The target is chorismate mutase from Maritalea, possibly a single domain of the full protein. Its binding site is mostly helical, with some loop residues, and mixes charged side chains with hydrophobic ones.

Target sequence: MKTPKDCHTKDDVRAEIDRLDQQLISLFAERHAYVTRMAAIKTDPHEAFDPARIETVIEKVRKRALEKNLDEDQAELIWRTLIDWNVNFEKGVIAARRSQE

The starting design, an 81-residue helical minibinder: MGEFERMRAEIERKLRLAKKLAKGVNPESKFFVEQMIVLLENYFGNYLEAVRDGREDDARETFAAIMKVMKGVLAKIESSL

Predicted starting complex, target first:
């Protein structure tokens, strides 16, 4: 593993980014397992869209980004994309389950 | 004008303002501001759906979230002119 300072070529940088992307995907997959569990707990598709909770999560993500010297706007856009995916996934799963009941 | 009609008018007014002012933001902020306006339009759609369905508490909660996000977007635009 090379630190950013020790990367001297584009290939050095790309190799480290590829390694990190693999770790990020593993974390996103774990996160999605909890989203799936939340969909199983919820009973009404409208419960999937919880804007008060969404805005609380975004406040936390922006704060963490600032603490880590990561652009807060970048972090916000990433998490809003993840959450939008989660909301639509939960709505679909809950609706499909209700139509079979 | 009833509660939800006043809320709708306020959202529409602030969306028009944000879209107009966004045209003047610096290039570094433009992408974020445009994406947040798209987000606000999506939240507005959820507001309208809640009103149509008679889900009044959902509509009020969504309005509050829209106003919170809108305040942040307008502040970002102001600092980015």
């Amino acid at each position: 593993m090379k630190t950013p300072k020790d990367c001297h070529t584009k290939d050095d940088v790309r190799a480290e980014i590829d390694r990190l992307d693999q770790q990020l995907i593993s974390l996103f997959a774990e996160r999605h397992a909890y989203v799936t569990r939340m969909a199983a707990i919820k009973t009404d598709p409208h419960e999937a869209f919880d804007p008060a909770r969404i805005e609380t999560v975004i406040e936390k993500v922006r704060k963490r980004a600032l603490e880590k010297n990561l652009d807060e706007d970048q972090a916000e856009l990433i998490w809003r994309t993840l959450i939008d995916w989660n909301v639509n996934f939960e709505k679909g799963v809950i609706a499909a389950r209700r139509s079979q009941e | 004008m009833g509660e939800f009609e006043r809320m709708r008018a306020e959202i529409e007014r602030k969306l028009r303002l944000a879209k107009k002012l966004a045209k003047g933001v610096n290039p570094e902020s433009k992408f974020f501001v445009e994406q947040m306006i798209v987000l606000l339009e999506n939240y507005f759609g959820n507001y309208l759906e809640a009103v149509r369905d008679g889900r009044e508490d959902d509509a009020r909660e969504t309005f509050a979230a829209i106003m919170k996000v809108m305040k942040g977007v307008l502040a970002k635009i102001e600092s980015s002119l």

All structures and outcomes here are predictions, with no experiment behind them. Each trial changes the binder and is compared with the reference, the best design so far.

Does binding get better or worse with p.Arg55Tyr? Result: most likely neither. The binder's loop arginine rests against target His46. Tyrosine keeps that contact and hydrogen-bonds to target Asp44, to no clear benefit, so Arg55 stays.

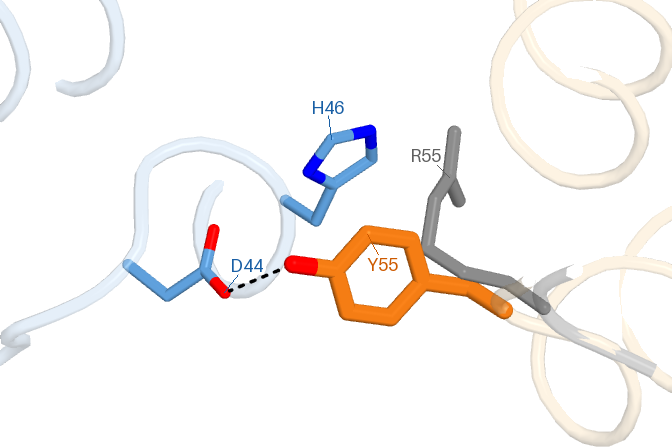
The p.Arg55Tyr change beside target Asp44 and His46, with the old side chain gray, the new one orange and target residues blue. Throughout, dashed lines are the polar contacts of just the one model drawn; only those that persist from model to model count as bonds in the text.

Which way does p.Phe32Trp + p.Met36Phe shift affinity? Result: downward, by prediction. The original helix 2 residues together cover target Asp73, Glu76, Leu77 and Arg80. The variant cannot be placed reliably, perhaps because the larger rings crowd this patch, and is dropped.

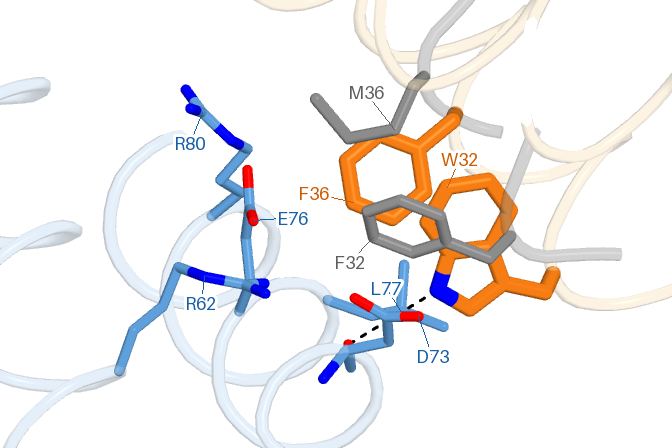
The p.Phe32Trp + p.Met36Phe changes near target Asp73, Glu76, Leu77 and Arg80.

Would p.Phe32Tyr bind better or worse than the reference? Result: better, in the model. The ring still lies against target Asp73 and Leu77, while its new hydroxyl offers a hydrogen bond to target Glu76, a plausible fit for this partly acidic patch. Tyr32 is carried forward.

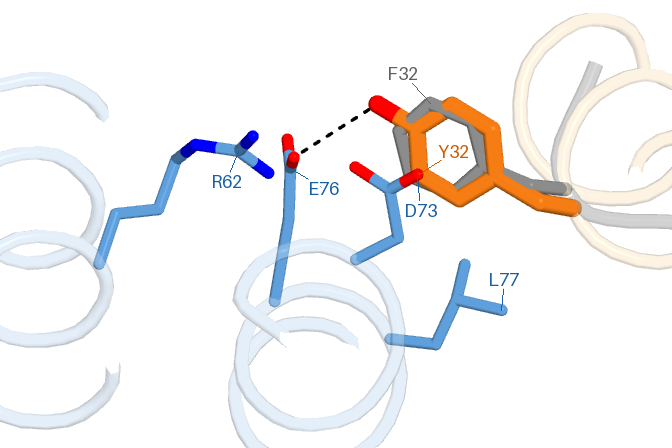
The p.Phe32Tyr change near target Asp73, Glu76 and Leu77.

Would p.Arg55Tyr be preferred on this new background? Result: no; neither is predicted to bind better. Tyrosine gives up arginine's hydrogen bond to target His46 and makes one to target Asp44, apparently an even trade. The reference stands.

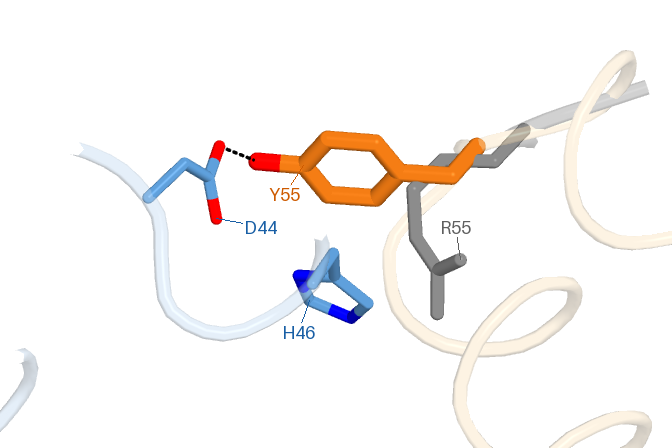
The p.Arg55Tyr change near target Asp44 and His46.

Is p.Glu61Val a downgrade? Result: no, a lateral move in predicted binding. On helix 3, valine removes a negative charge near target Asp50 and keeps touching target Pro51, but loses target Ala52. The effects may cancel, and Glu61 stays.

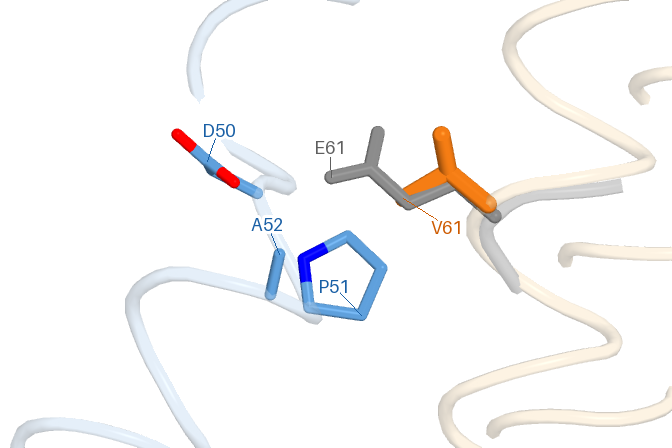
The p.Glu61Val change near target Asp50, Pro51 and Ala52.

Does binding get worse or better with p.Ala64Pro + p.Ala65Phe? Result: far better, most likely. On helix 3, Ala65 reaches only target Pro51, whereas phenylalanine spreads across target Phe49, Pro51 and Ile54. Position 64 has no lasting contact either way. Covering that hydrophobic patch is the likely explanation, though proline's share is unknown. Both changes are kept.

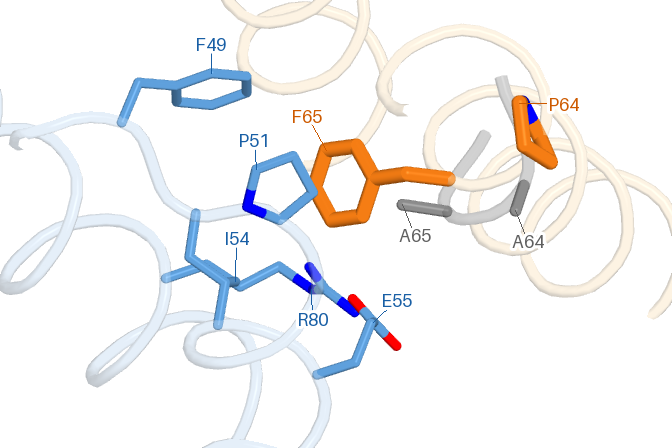
The p.Ala64Pro + p.Ala65Phe changes near target Phe49, Pro51 and Ile54.

In which direction does p.Arg55Thr + p.Lys68Arg move affinity? Result: sharply downward, by prediction. Threonine still touches target His46 but loses the hydrogen bond. On helix 3, Lys68's salt bridge to target Glu59 gives way to an arginine bridge to target Glu55. Either could be costly, and neither is kept.

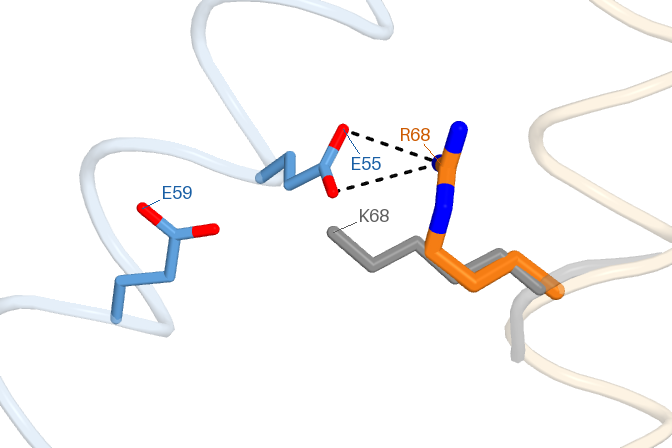
The p.Lys68Arg change near target Glu55 and Glu59.

Would p.Asn46Met + p.Asp53Thr bind better or worse? Result: far worse than the reference, in the model. On helix 2, methionine keeps asparagine's contact with target Phe49 but loses its hydrogen bond to target Lys91. Position 53 loses a faint contact with target His46. Binder links to target Asp84 and Lys91 vanish elsewhere too, suggesting a disrupted polar network. The pair is dropped.

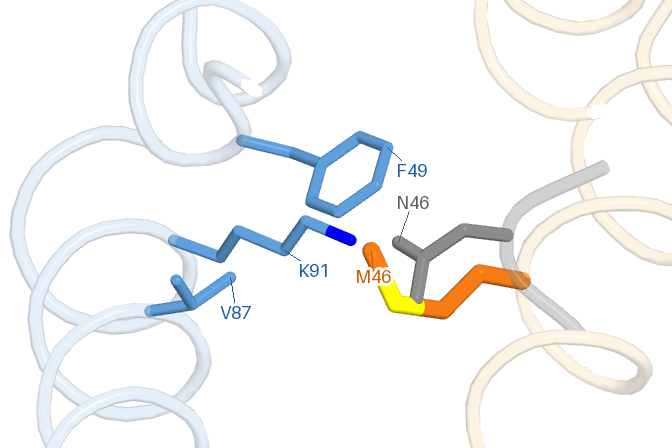
The p.Asn46Met change near target Phe49, Val87 and Lys91.

Would p.Met7Gln + p.Tyr32Phe + p.Asn46His be preferred over the reference? Result: no; predicted binding is about equal, so the reference stays. Position 7, on helix 1, remains out of contact. Positions 32 and 46 keep their packing but lose hydrogen bonds to target Glu76 and Lys91, respectively. Neither bond seems indispensable here.

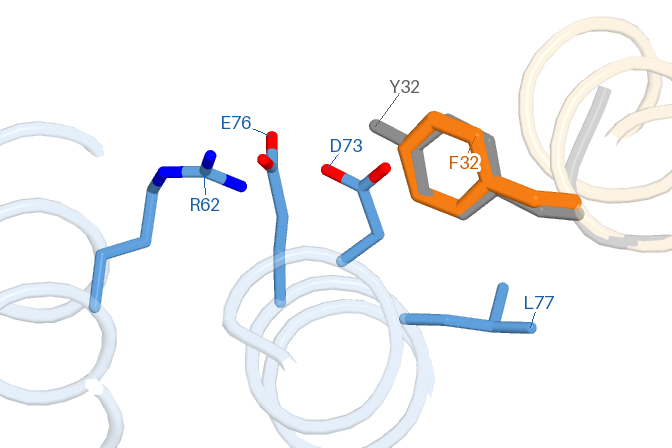
The p.Tyr32Phe change near target Asp73, Glu76 and Leu77.

Should p.Val69Lys count as a downgrade? Result: yes, a large one in predicted binding. This helix 3 valine rests on target Arg80. Lysine gains a salt bridge to target Glu76 but brings positive charge close to that arginine, and binder Tyr32, Arg55 and Lys68 each lose a polar link. Repulsion probably outweighs the new bridge, and Val69 stays.

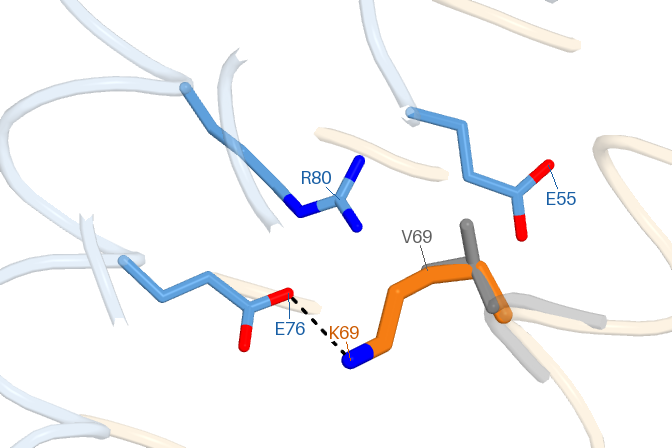
The p.Val69Lys change near target Glu55, Glu76 and Arg80.

Does binding get better or worse with p.Gln35Lys + p.Asn46Gln + p.Arg55Tyr? Result: better, most likely. On helix 2, Lys35 preserves contact with target Leu77, and Gln46 keeps both target Phe49 and the hydrogen bond to target Lys91. Tyr55 again bonds to target Asp44, while binder Met36 gains packing on target Glu76 and Leu77. Tyr55 alone was neutral earlier, and no single change can claim the gain. All three go forward.

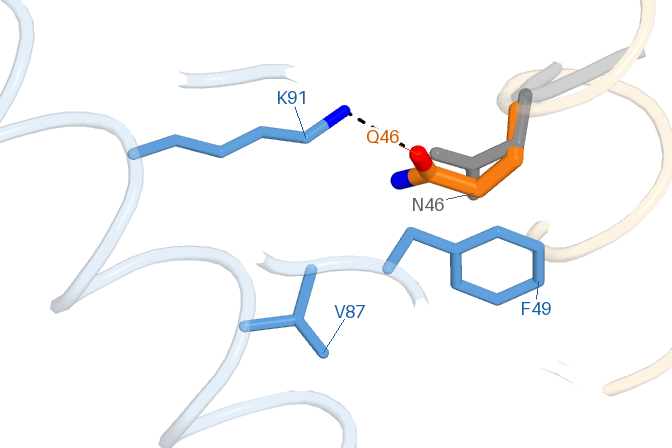
The p.Asn46Gln change near target Phe49, Val87 and Lys91.

Which way does p.Tyr32His shift affinity? Result: downward, by prediction. Histidine keeps target Asp73 but loses target Leu77 and the bond to target Glu76, and binder Met36 loses packing too. The smaller, more polar ring probably covers this patch poorly, so Tyr32 stays.

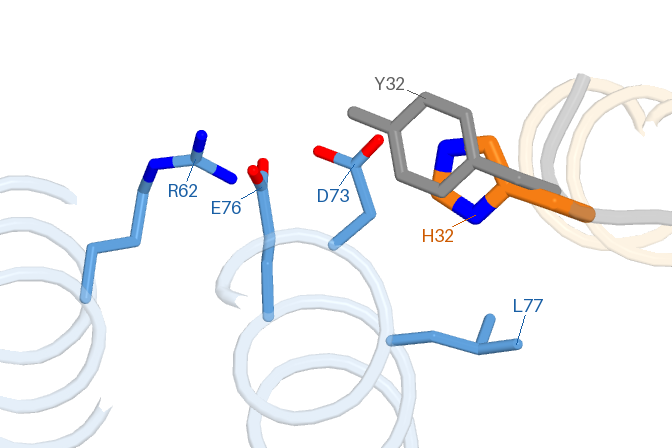
The p.Tyr32His change near target Asp73, Glu76 and Leu77.

Would p.Met7Gln alone bind better or worse? Result: about the same, in the model. Neither side chain engages the target from helix 1, which fits the lack of effect. Met7 stays.

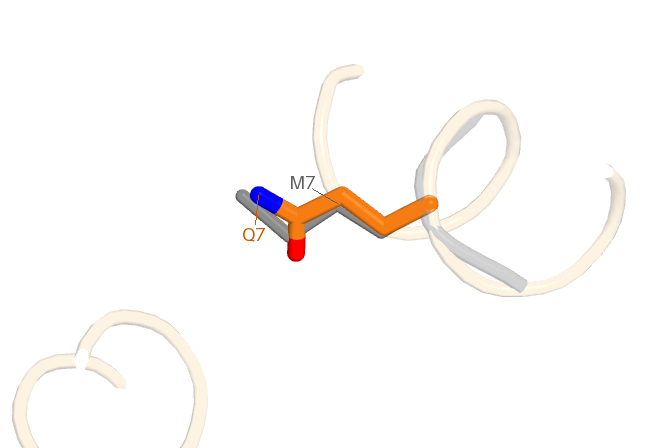
The p.Met7Gln change, with no target residue near enough to draw.

Would p.Tyr43Leu + p.Tyr55Arg be preferred? Result: no; the reference is predicted to bind far better and remains. On helix 2, Tyr43 lies against target Phe49 and hydrogen-bonds to target Arg80, while leucine does neither. Arg55 also loses tyrosine's hold on target Asp44 and His46. Since arginine served in earlier references, position 43 is the likelier cause.

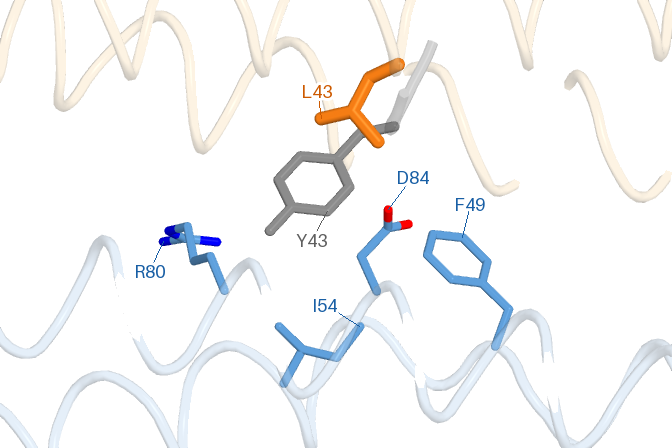
The p.Tyr43Leu change near target Phe49, Ile54, Arg80 and Asp84.

Is p.Tyr43Met + p.Gln46Ile a downgrade? Result: yes, a large predicted one. Met43 loses both of tyrosine's partners and only grazes target Glu55. Ile46 retains target Phe49 but cannot hydrogen-bond to target Lys91. Purely hydrophobic replacements seem unsuited to this mixed surface, though their effects cannot be separated. Both are dropped.

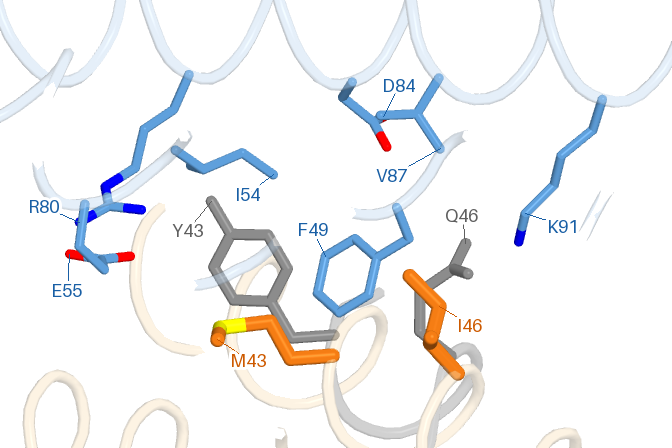
The p.Tyr43Met + p.Gln46Ile changes near target Phe49, Glu55, Arg80 and Lys91.

Does binding get worse or better with p.Tyr32Thr + p.Gln46Val + p.Asp53Asn? Result: far worse, most likely. Thr32 and Val46 keep their packing partners but lose hydrogen bonds to target Glu76 and Lys91, and Asn53 loses aspartate's bond to target His46. Binder Phe31 and Met36 also slip off target Leu77. The losses may add up, and the reference stands.

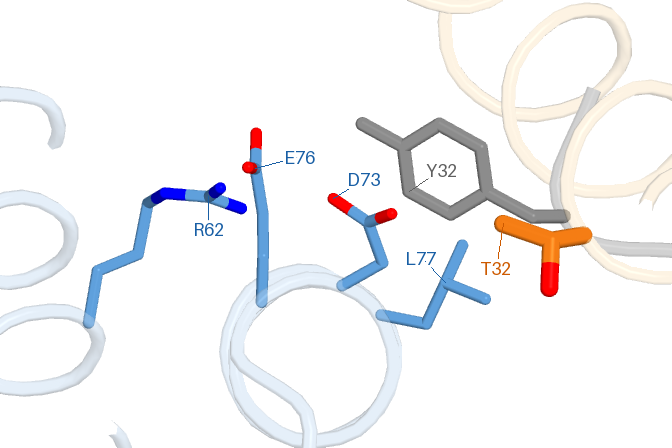
The p.Tyr32Thr change near target Asp73, Glu76 and Leu77.

In which direction does p.Glu49Phe + p.Ala50Arg move affinity? Result: downward, by prediction. On helix 2, phenylalanine replaces a salt bridge to target Lys91 with simple packing. Arginine, where alanine only brushed target His46, hydrogen-bonds to the backbone of target His46 and Phe49. That apparently cannot offset the lost bridge and reduced contact with target Leu77. Neither change is kept.

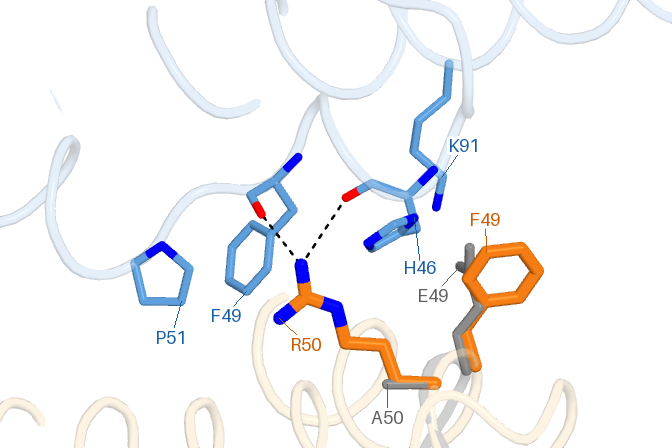
The p.Glu49Phe + p.Ala50Arg changes near target His46, Phe49 and Lys91.

Would p.Glu61Tyr bind better or worse than the reference? Result: neither, in the model. The charge near target Asp50 goes, but so does contact with target Pro51. As with valine, the position seems tolerant, and Glu61 stays.

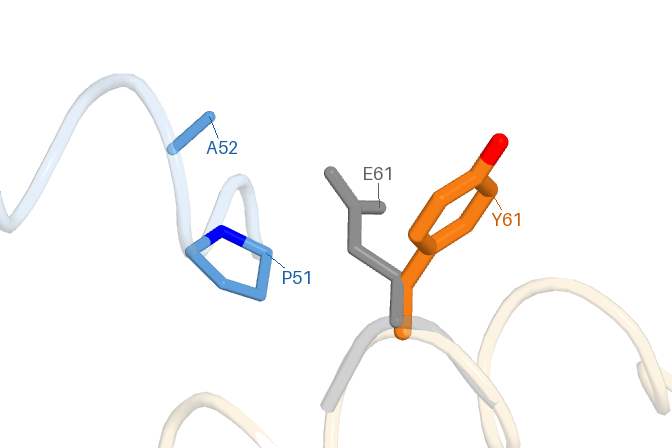
The p.Glu61Tyr change near target Pro51 and Ala52.

Would p.Glu28Gln + p.Leu39Glu be preferred? Result: yes, it is predicted to bind better. Both lie on helix 2, where position 28 stays out of contact. Glu39 rests on target Arg80 as leucine did, and its charge might complement the arginine. However, no salt bridge appears and the like-charged target Asp84 is close, so the contacts do not fully explain the gain. Both changes are kept.

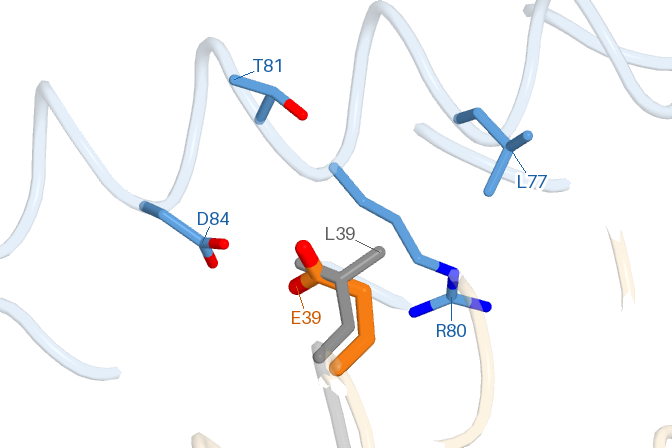
The p.Leu39Glu change near target Leu77, Arg80, Thr81 and Asp84.

That variant is the overall best, with a confidently modelled interface and far better predicted binding than the start. It carries p.Glu28Gln + p.Phe32Tyr + p.Gln35Lys + p.Leu39Glu + p.Asn46Gln + p.Arg55Tyr + p.Ala64Pro + p.Ala65Phe.

Final sequence: MGEFERMRAEIERKLRLAKKLAKGVNPQSKFYVEKMIVELENYFGQYLEAVRDGYEDDARETFPFIMKVMKGVLAKIESSL

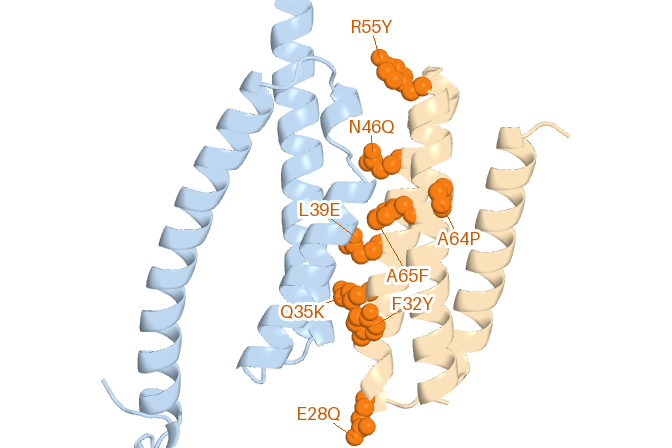
The final complex, with the target pale blue, the binder pale orange and side chains that differ from the start as orange spheres.

For this target, the predictions favor aromatic anchors on binder helices 2 and 3: Tyr32 against target Asp73, Glu76 and Leu77, Tyr43 between target Phe49 and Arg80, and Phe65, introduced alongside Pro64, over target Phe49, Pro51 and Ile54. Binder Phe31 and Met36 help cover target Leu77.

Around these they favor polar partners: binder Gln46 and Glu49 for target Lys91, Asp53 for target His46, and Lys68 for target Glu55 and Glu59. Binder position 55 accepts tyrosine or arginine, position 39 accepts glutamate, and positions 7 and 61 appear forgiving.

The predictions argue against histidine at binder position 32 and lysine at 69, beside target Arg80. On the less certain evidence of combined changes, they also discourage enlarging 32 and 36 together, removing the ring at 43, and putting purely hydrophobic side chains at 46 or 49.